# Computed residue swaps in an 87-residue minibinder against angiotensin-converting enzyme 2

The target was angiotensin-converting enzyme 2 from Pentapetalae, in a sequence that may represent one domain of it.

Target sequence: MGESSTSYIRMVQRLIEECIIFKMSKEECMEALSNHANIQPIITSTVWKELEKENKEFFEAYAKSREERGSELETRQGIQKLLLDSFKKDTATSDAYCDNN

Starting binder sequence: GPLPPFEELSWEEREEALREGLEDERFRISPRLRELLVGVLSVYFSPEIDEEREREVMEAAEEAGKEDLIELFEELLRIKRAEMAAQ

Modelled complex:
Amino acid sequence: MGESSTSYIRMVQRLIEECIIFKMSKEECMEALSNHANIQPIITSTVWKELEKENKEFFEAYAKSREERGSELETRQGIQKLLLDSFKKDTATSDAYCDNN
Amino acid sequence: GPLPPFEELSWEEREEALREGLEDERFRISPRLRELLVGVLSVYFSPEIDEEREREVMEAAEEAGKEDLIELFEELLRIKRAEMAAQ
């Protein structure tokens, strides 16, 4: 159980990094990880906030980078939102098996 | 590693740096925070309710002064209880 929790935290950090590659906001990341990996949003929020505290200069540059690459990012974020909506529908379909909602 | 400051990187270099960040200080959570999160998650994922362990983990978060962890743990306990009651 302790090893699982350590692996879980690493997974959450890795997934946040994926979301950052796509220029997602914290709130978009929380929704994506909930839909894709069944991660409680408050876990994502807490890890994100602590990453911000440990990496202030990075997250400041990240915010600027999001504005500077808006056209590419809007395309990627648009795709990301479509995938989020699609995953919500897929979760409600045949994948609604014993995996505990 | 040998990379320049993040703000000087191209987007492709930032993506690679992000993927390597688990080994770099920029993407690591402090060791103390990691230990507290492990405790919180170990309780959350446990299939049983152990109120003594819950108290011990909460006390550790309180002693560390981590309000975010206290809020996290309270919410996860609420979710755990609701999920178990729905079973």
């Amino acid at each position: 159980m302790g090893e699982s929790s350590t692996s879980y935290i690493r997974m959450v950090q890795r997934l946040i990094e994926e979301c950052i590659i796509f220029k997602m906001s914290k709130e978009e990341c929380m929704e994506a990880l909930s839909n894709h990996a069944n991660i409680q949003p408050i876990i994502t929020s807490t890890v994100w906030k602590e990453l911000e505290k440990e990496n202030k200069e990075f997250f400041e540059a990240y915010a600027k980078s999001r504005e500077e690459r808006g056209s590419e990012l809007e395309t990627r974020q648009g795709i990301q939102k479509l995938l989020l909506d699609s995953f919500k529908k897929d979760t409600a379909t045949s994948d609604a098996y014993c995996d505990n909602n | 590693g040998p990379l320049p400051p993040f703000e000087e990187l191209s987007w492709e270099e930032r993506e690679e740096a992000l993927r390597e960040g688990l080994e770099d200080e920029r993407f690591r959570i402090s060791p103390r925070l990691r230990e507290l999160l492990v405790g919180v998650l170990s309780v959350y994922f446990s299939p049983e309710i152990d109120e003594e362990r819950e108290r011990e983990v909460m006390e550790a978060a309180e002693e560390a002064g981590k309000e975010d962890l206290i809020e996290l743990f309270e919410e996860l306990l609420r979710i755990k209880r609701a999920e178990m009651a729905a079973q």

The site on the target was made mostly of helices, with Met24, Gln40 and Asn55 in loops. In the starting model, the binder approached it with three segments. A loop placed Phe27 against target Glu17 and Phe58, and Ile29 against target Gln13. Helix 2 set Leu37, Val38, Leu41 and Phe45 along target Thr6, Tyr8, Ile9 and Ile43. Helix 4 laid Leu72, Glu75, Leu76 and Ile79 over target Gln40, Ile42, Ile43 and Thr46, while binder Asp68 formed a salt bridge with target Lys53. At the edge, Leu18 of helix 1 met target Ile21.

Every structure, gain, loss and neutral result below is a computational estimate, not a measurement. Each trial was compared with the working design, meaning the best-ranked design up to that point.

Trial 1. The swap was Pro47→Ala, in a binder loop. Pro47 had no lasting contact with the target. The variant ranked level with the working design, which was kept. Ala47 also stayed clear of the target, although binder Phe6 now rested on target Ser65. With no direct contact at stake, a neutral result is unsurprising.

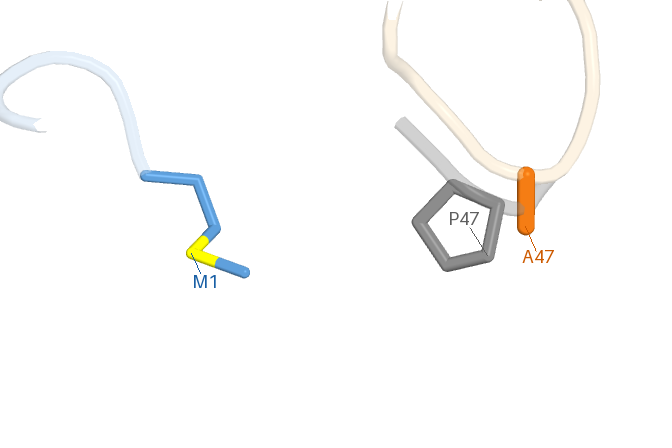
Close-up of Pro47→Ala near target Met1, with the old side chain in gray, the new one in orange and the target residue in blue. Throughout, dashed lines are the polar contacts of just the one model drawn; the text follows the consensus of the predictions, so the two can differ.

Trial 2. Ile79→Thr altered helix 4, where Ile79 lay against target Gln40. The variant ranked worse and was set aside. The model no longer settled on a reliable placement, so no contacts could be assigned to Thr79. Thr is smaller and more polar than Ile, which probably weakened the greasy face of this helix.

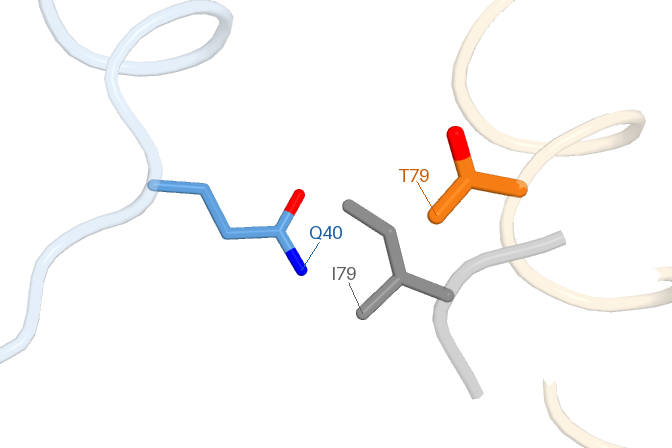
Close-up of Ile79→Thr with target Gln40.

Trial 3. In the same helix, Leu76→Ala replaced a side chain that covered target Gln40, Ile42 and Ile43. This too ranked worse, and the working design stood. Again the prediction gave no dependable arrangement at the interface. Ala is probably too small to fill the space Leu had occupied beside the two isoleucines.

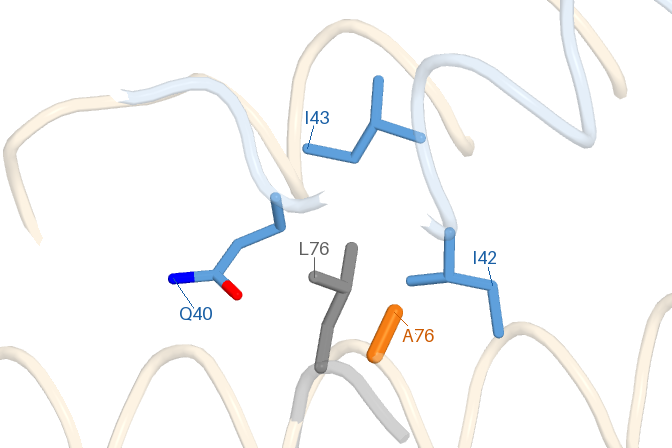
Close-up of Leu76→Ala with target Gln40, Ile42 and Ile43, the variant laid onto the earlier design's pose.

Trial 4. Phe6→Leu changed a loop residue near the start of the binder that made no steady contact with the target. No real difference in rank followed, and the swap was not carried forward. Leu6 likewise found no lasting partner, which fits a position that contributes little directly.

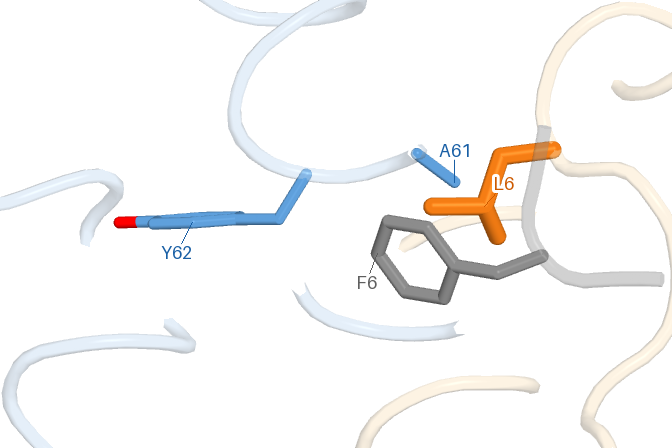
Close-up of Phe6→Leu near target Ala61 and Tyr62, with the old binder laid onto the new pose.

Trial 5. The same residue was then exchanged for a polar one, Phe6→Asn, starting again from the unchanged working design. The rank held steady, and the working design remained in place. Asn6 touched nothing on the target for long. The binder shifted somewhat, and the crowding of its Arg34 against target Arg10, two like charges, disappeared. That relief brought no visible gain in rank.

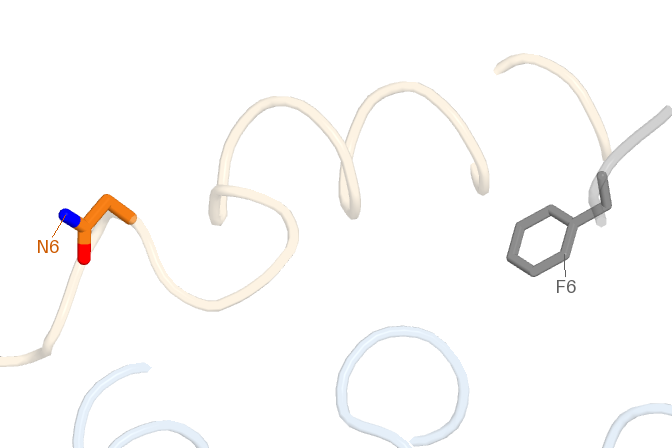
Close-up of Phe6→Asn, with the old binder laid onto the new pose and no target residue near enough to be drawn.

Trial 6. Arg26→Gln removed a positive charge from the loop leading into the interface, where Arg26 only grazed target Asn55. The outcome was a tie, so Arg26 was retained. Gln26 grazed Asn55 in the same way. After a shift in pose, binder Phe27 reached target Leu51 and binder Val38 reached target Gly2, but these additions did not lift the rank. The charge at position 26 seems to matter little.

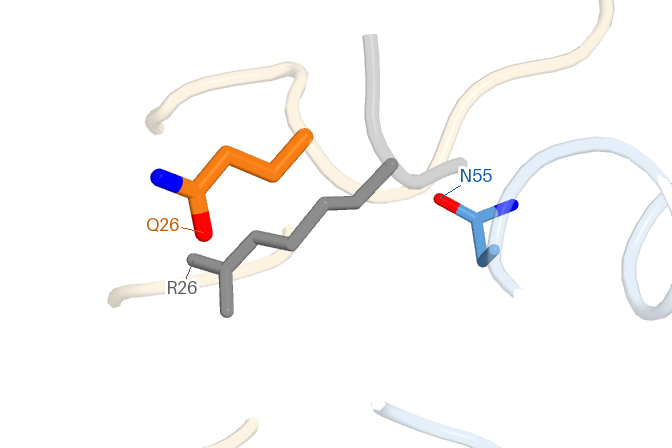
Close-up of Arg26→Gln with target Asn55.

Trial 7. Leu72→Asn placed an amide in helix 4 where Leu72 had been nestled against target Ile42, Ile43 and Thr46. The variant ranked worse and was dropped. No trustworthy interface emerged from the model. A polar side chain is likely a poor match for the two isoleucines, since it would have to give up water without gaining a suitable partner.

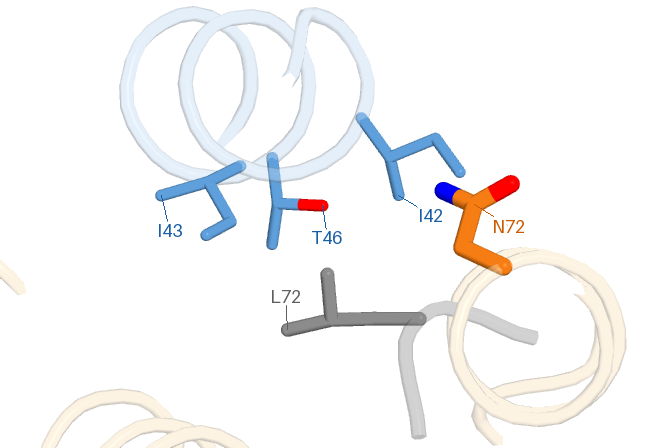
Close-up of Leu72→Asn with target Ile42, Ile43 and Thr46.

Trial 8. Arg28→Met exchanged a charged loop residue for a long, uncharged one. Arg28 had made only marginal contact with target Gln13, Leu51, Glu54 and Asn55. The two designs came out about equal, and Arg28 stayed. Met28 skimmed the same four residues in a slightly moved pose. Such light contact would explain why neither charge nor its absence made much difference.

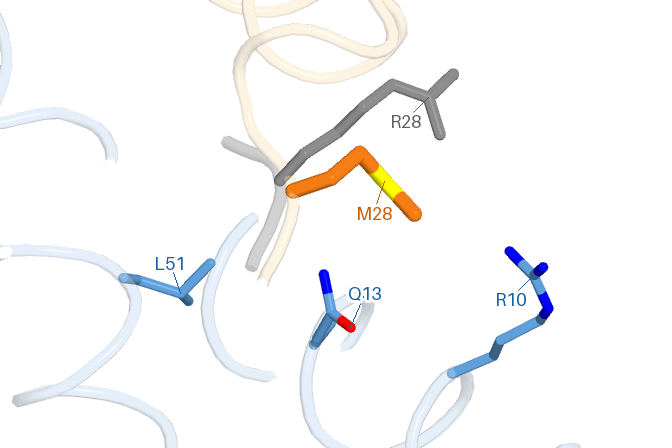
Close-up of Arg28→Met with target Arg10, Gln13 and Leu51, the old binder laid onto the new pose.

Trial 9. Leu18→Val trimmed the helix 1 residue that touched target Ile21. Rank was essentially unchanged, and Leu18 remained in the working design. Val18 still met Ile21, so the smaller hydrophobic side chain apparently preserved what little this contact offered.

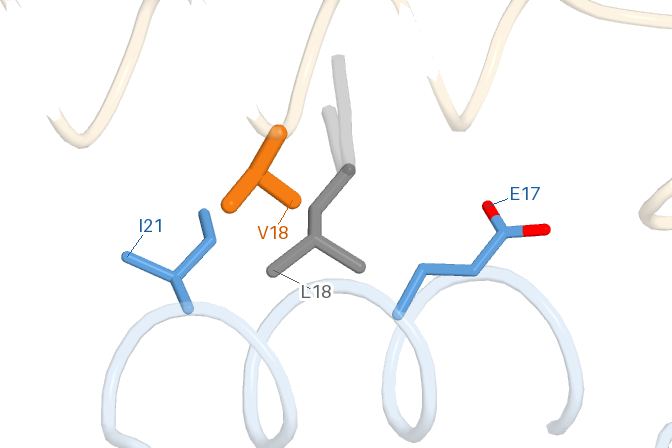
Close-up of Leu18→Val with target Glu17 and Ile21, the old binder laid onto the new pose.

Trial 10. Two swaps were made together, Phe27→Met/Glu83→Arg. Phe27 made a backbone hydrogen bond to target Gln13 and lay against target Glu17 and Phe58; Glu83, in helix 4, just brushed target Gln40. The pair ranked better and became the working design. Met27 kept the backbone bond and now packed against target Asn55, Phe58 and Phe59, while Arg83 had no steady contact. Binder Ile29 lost its contact with Gln13. Met's flexible chain may suit the two phenylalanines, but the trial cannot divide the gain between the swaps.

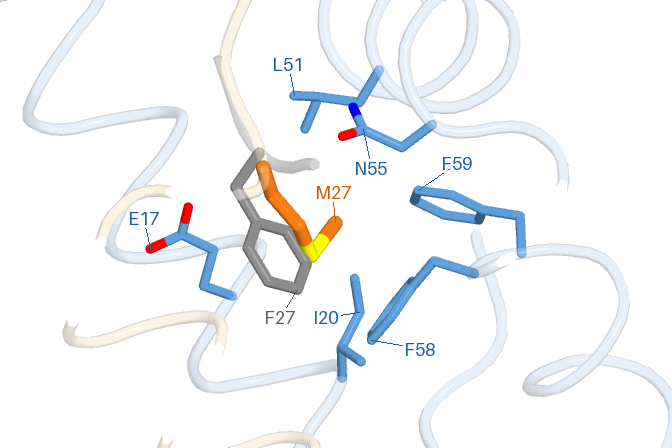
Close-up of Phe27→Met with target Glu17, Ile20, Leu51, Asn55, Phe58 and Phe59.

Trial 11. Met27→Val shortened the new loop residue, which held the backbone bond to target Gln13 and packed on target Asn55, Phe58 and Phe59. The result ranked worse, leaving Met27 in place. The model lost its well-defined interface, so no contacts can be described for Val27. Val is hydrophobic but short, and probably cannot cover as much of this patch.

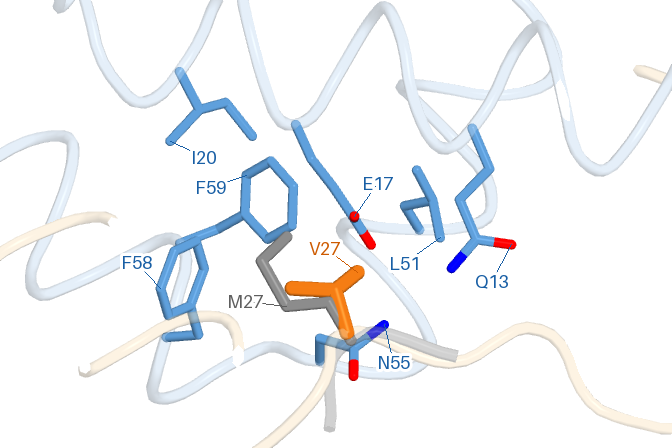
Close-up of Met27→Val with target Gln13, Glu17, Ile20, Leu51, Asn55, Phe58 and Phe59.

Trial 12. Ile29→Leu moved a branch point within a loop side chain that, in the working design, lay on target Leu51. The variant ranked far better and was adopted. Leu29 covered both Leu51 and the neighboring target Glu50. Elsewhere, binder Met27 gained Leu51, the backbone of binder Ser30 bonded to target Glu54, and binder Glu15 formed a salt bridge with target Arg69. Leu's different shape probably fits better here, perhaps helping the surrounding loop to settle.

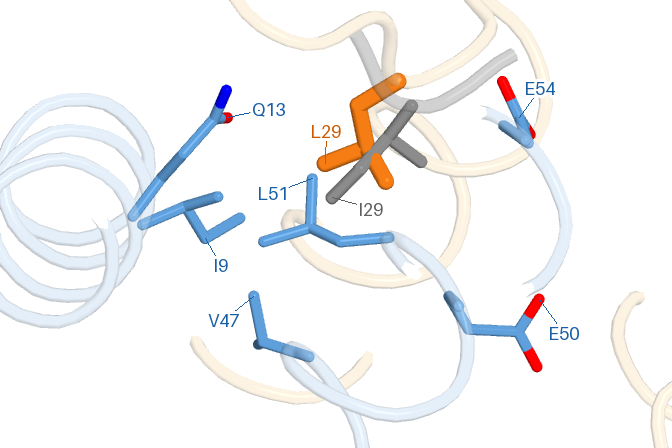
Close-up of Ile29→Leu with target Ile9, Gln13, Val47, Glu50, Leu51 and Glu54.

Trial 13. Trp11→Gln replaced a large aromatic residue in helix 1 that rested on target Arg69. The ranking barely moved, and Trp11 was kept. Gln11 had no steady contact; the Glu15 salt bridge to Arg69 and a hydrogen bond from binder Arg34 to target Gln13 were also lost. These peripheral contacts therefore appear to carry little predicted weight.

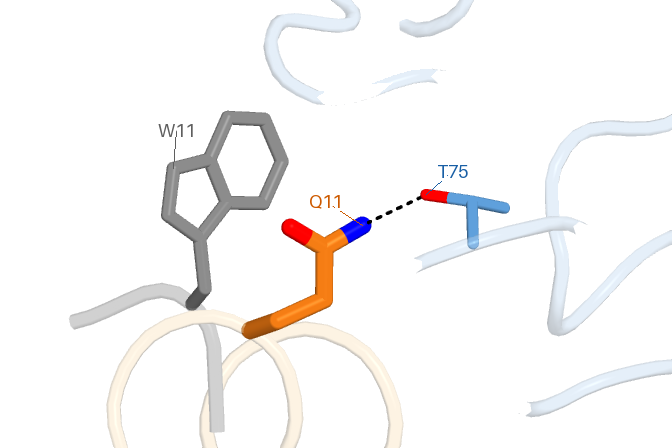
Close-up of Trp11→Gln near target Thr75, with the old binder laid onto the new pose.

Trial 14. Leu33→Ile exchanged one hydrophobic residue for its isomer at the start of helix 2, where Leu33 lay against target Glu50. This ranked better and was carried forward. Ile33 still touched Glu50, and the Glu15 salt bridge to target Arg69 was absent. The listed contacts do not account for the improvement; a subtle difference in shape is possible but unproven.

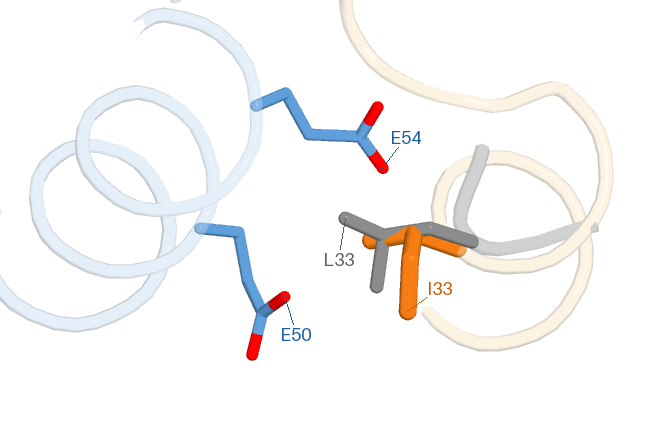
Close-up of Leu33→Ile with target Glu50 and Glu54.

Trial 15. The loop received a double swap, Met27→Leu/Leu29→Met. Met27 had the backbone bond to target Gln13 and packed on target Glu17, Ile20, Leu51, Asn55, Phe58 and Phe59; Leu29 covered Glu50 and Leu51. Together the swaps left the rank about where it was, and neither was kept. Leu27 held most of the old contacts, lost Ile20, and added a backbone bond to Glu17. Met29 touched target Ile9 and Leu51. Binder Val38 reached target Ser5, while Arg34 again neared target Arg10. Both positions still held sizeable hydrophobic side chains, which may explain the balance, though opposing effects cannot be excluded.

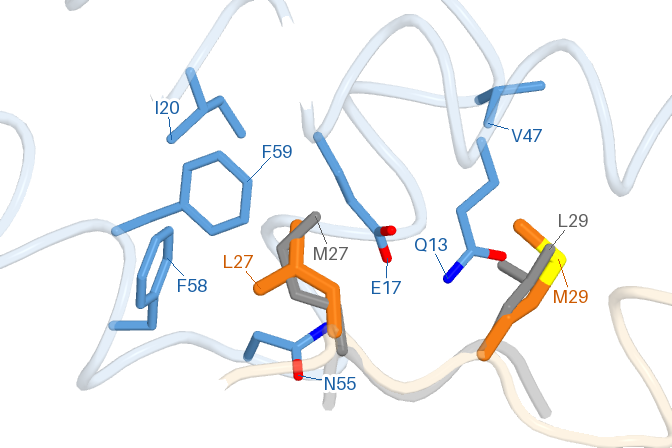
Close-up of Met27→Leu/Leu29→Met with target Gln13, Glu17, Ile20, Val47, Asn55, Phe58 and Phe59.

Trial 16. Leu18→His returned to the helix 1 position that contacted target Ile21. The variant ranked better and became the working design. His18 gave up the Ile21 contact and merely grazed target Arg14 after a small shift in pose. The contacts do not explain this gain, but they suggest that a hydrophobic residue is not required here.

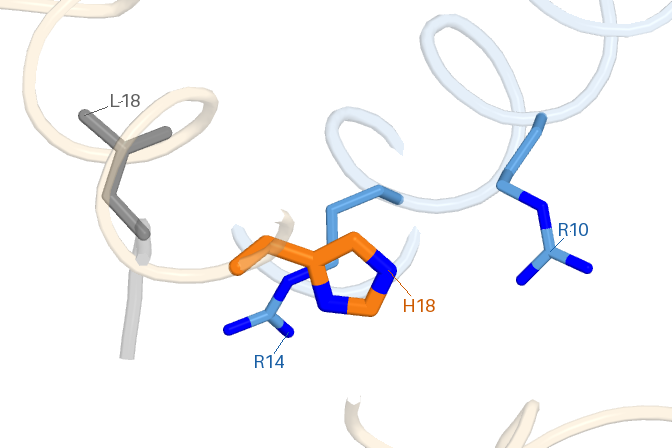
Close-up of Leu18→His with target Arg10 and Arg14, the old binder laid onto the new pose.

Trial 17. Asp24→Lys reversed a charge in the loop before the interface, at a residue without a steady target contact. It drew level with the working design and was not adopted. Lys24 also lacked a lasting contact, although the pose moved slightly. A reversed charge with no close partner would be expected to have little direct effect.

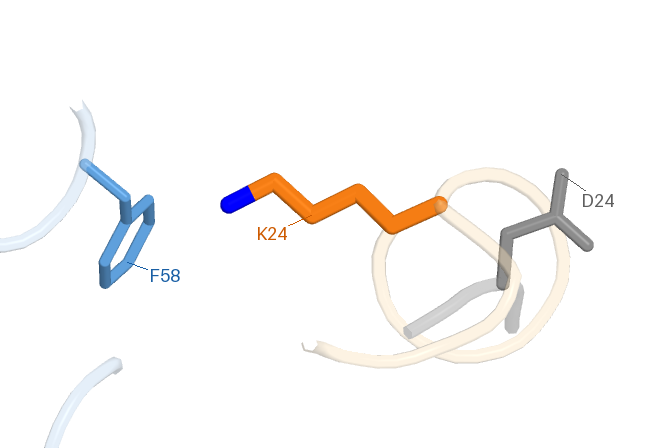
Close-up of Asp24→Lys near target Phe58, with the old binder laid onto the new pose.

Trial 18. The same charge reversal was paired with an aromatic residue in Asp24→Lys/Met27→Phe. Asp24 had no steady contact, whereas Met27 bonded through its backbone to target Gln13 and packed on target Glu17, Ile20, Leu51, Asn55 and Phe59. The combination neither gained nor lost appreciably, so the working design was unchanged. Lys24 remained without a partner; Phe27 kept all of Met27's contacts and added target Phe58. A large aromatic side chain thus seems able to serve this patch about as well as Met.

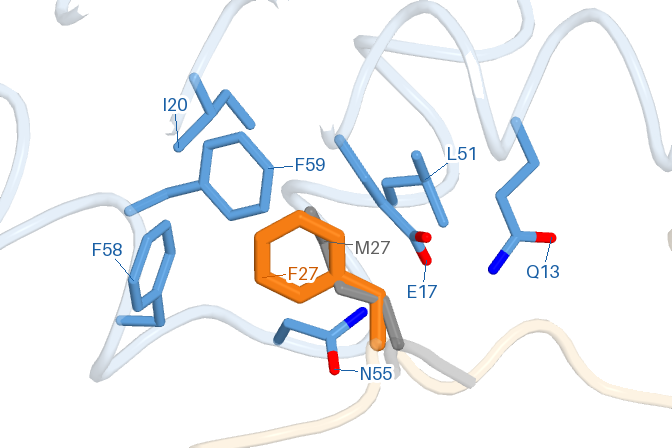
Close-up of Met27→Phe with target Gln13, Glu17, Ile20, Leu51, Asn55, Phe58 and Phe59.

Trial 19. Met27→Ala cut the same side chain back to a single methyl group, with Met27's contacts as in the preceding trial. The variant ranked far worse and was rejected. Ala27 retained only the backbone bond to target Gln13. All of the side-chain packing vanished, as did the hydrogen bond between binder Ser30 and target Glu54. The likely reason is the loss of hydrophobic bulk, which the backbone bond could not offset.

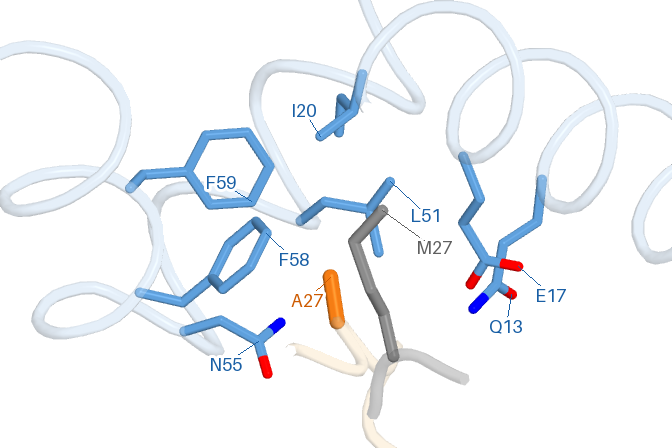
Close-up of Met27→Ala with target Gln13, Glu17, Ile20, Leu51, Asn55, Phe58 and Phe59.

The best design overall was the one adopted in trial 16. It differed from the start by Leu18→His, Phe27→Met, Ile29→Leu, Leu33→Ile and Glu83→Arg, and ranked far better in prediction.

Final binder sequence: GPLPPFEELSWEEREEAHREGLEDERMRLSPRIRELLVGVLSVYFSPEIDEEREREVMEAAEEAGKEDLIELFEELLRIKRARMAAQ

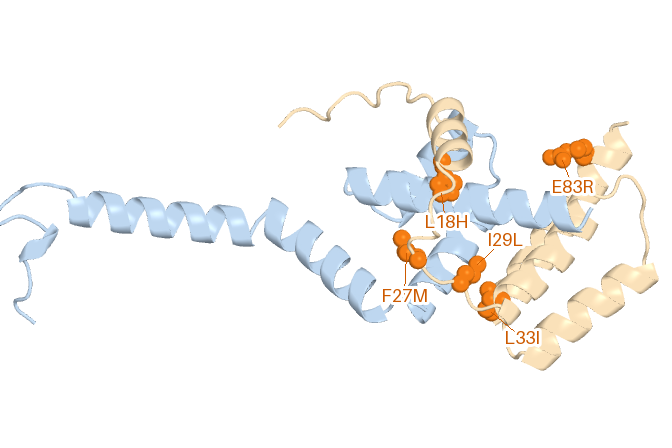
The whole final complex, with the target in pale blue, the binder in pale orange and the side chains that differ from the start as orange spheres.

Taken together, the predictions favor a binder that meets this target with two hydrophobic patches. In helix 4, positions 72, 76 and 79 should keep hydrophobic side chains of good size against target Gln40, Ile42, Ile43 and Thr46. Asn at 72, Ala at 76 and Thr at 79 each ranked worse.

In the loop, position 27 needs a side chain long or large enough to cover target Glu17, Leu51, Asn55 and the nearby phenylalanines. Met served well, and Leu and Phe held level when tested alongside other swaps; Val and Ala fell short. Position 29 favored Leu over Ile, with Met tolerated in a double swap. Position 33 favored Ile over Leu, for reasons the contacts leave open.

The margins were more forgiving. His was preferred at 18, without a clear contact to explain it, and swaps at 6, 11, 24, 26, 28 and 47 changed little. The benefit of Arg at 83 remains unresolved, because it was tested only together with Met27. The main things to avoid are shortening the side chain at 27 and placing small or polar residues on the helix 4 face that covers the target's isoleucines.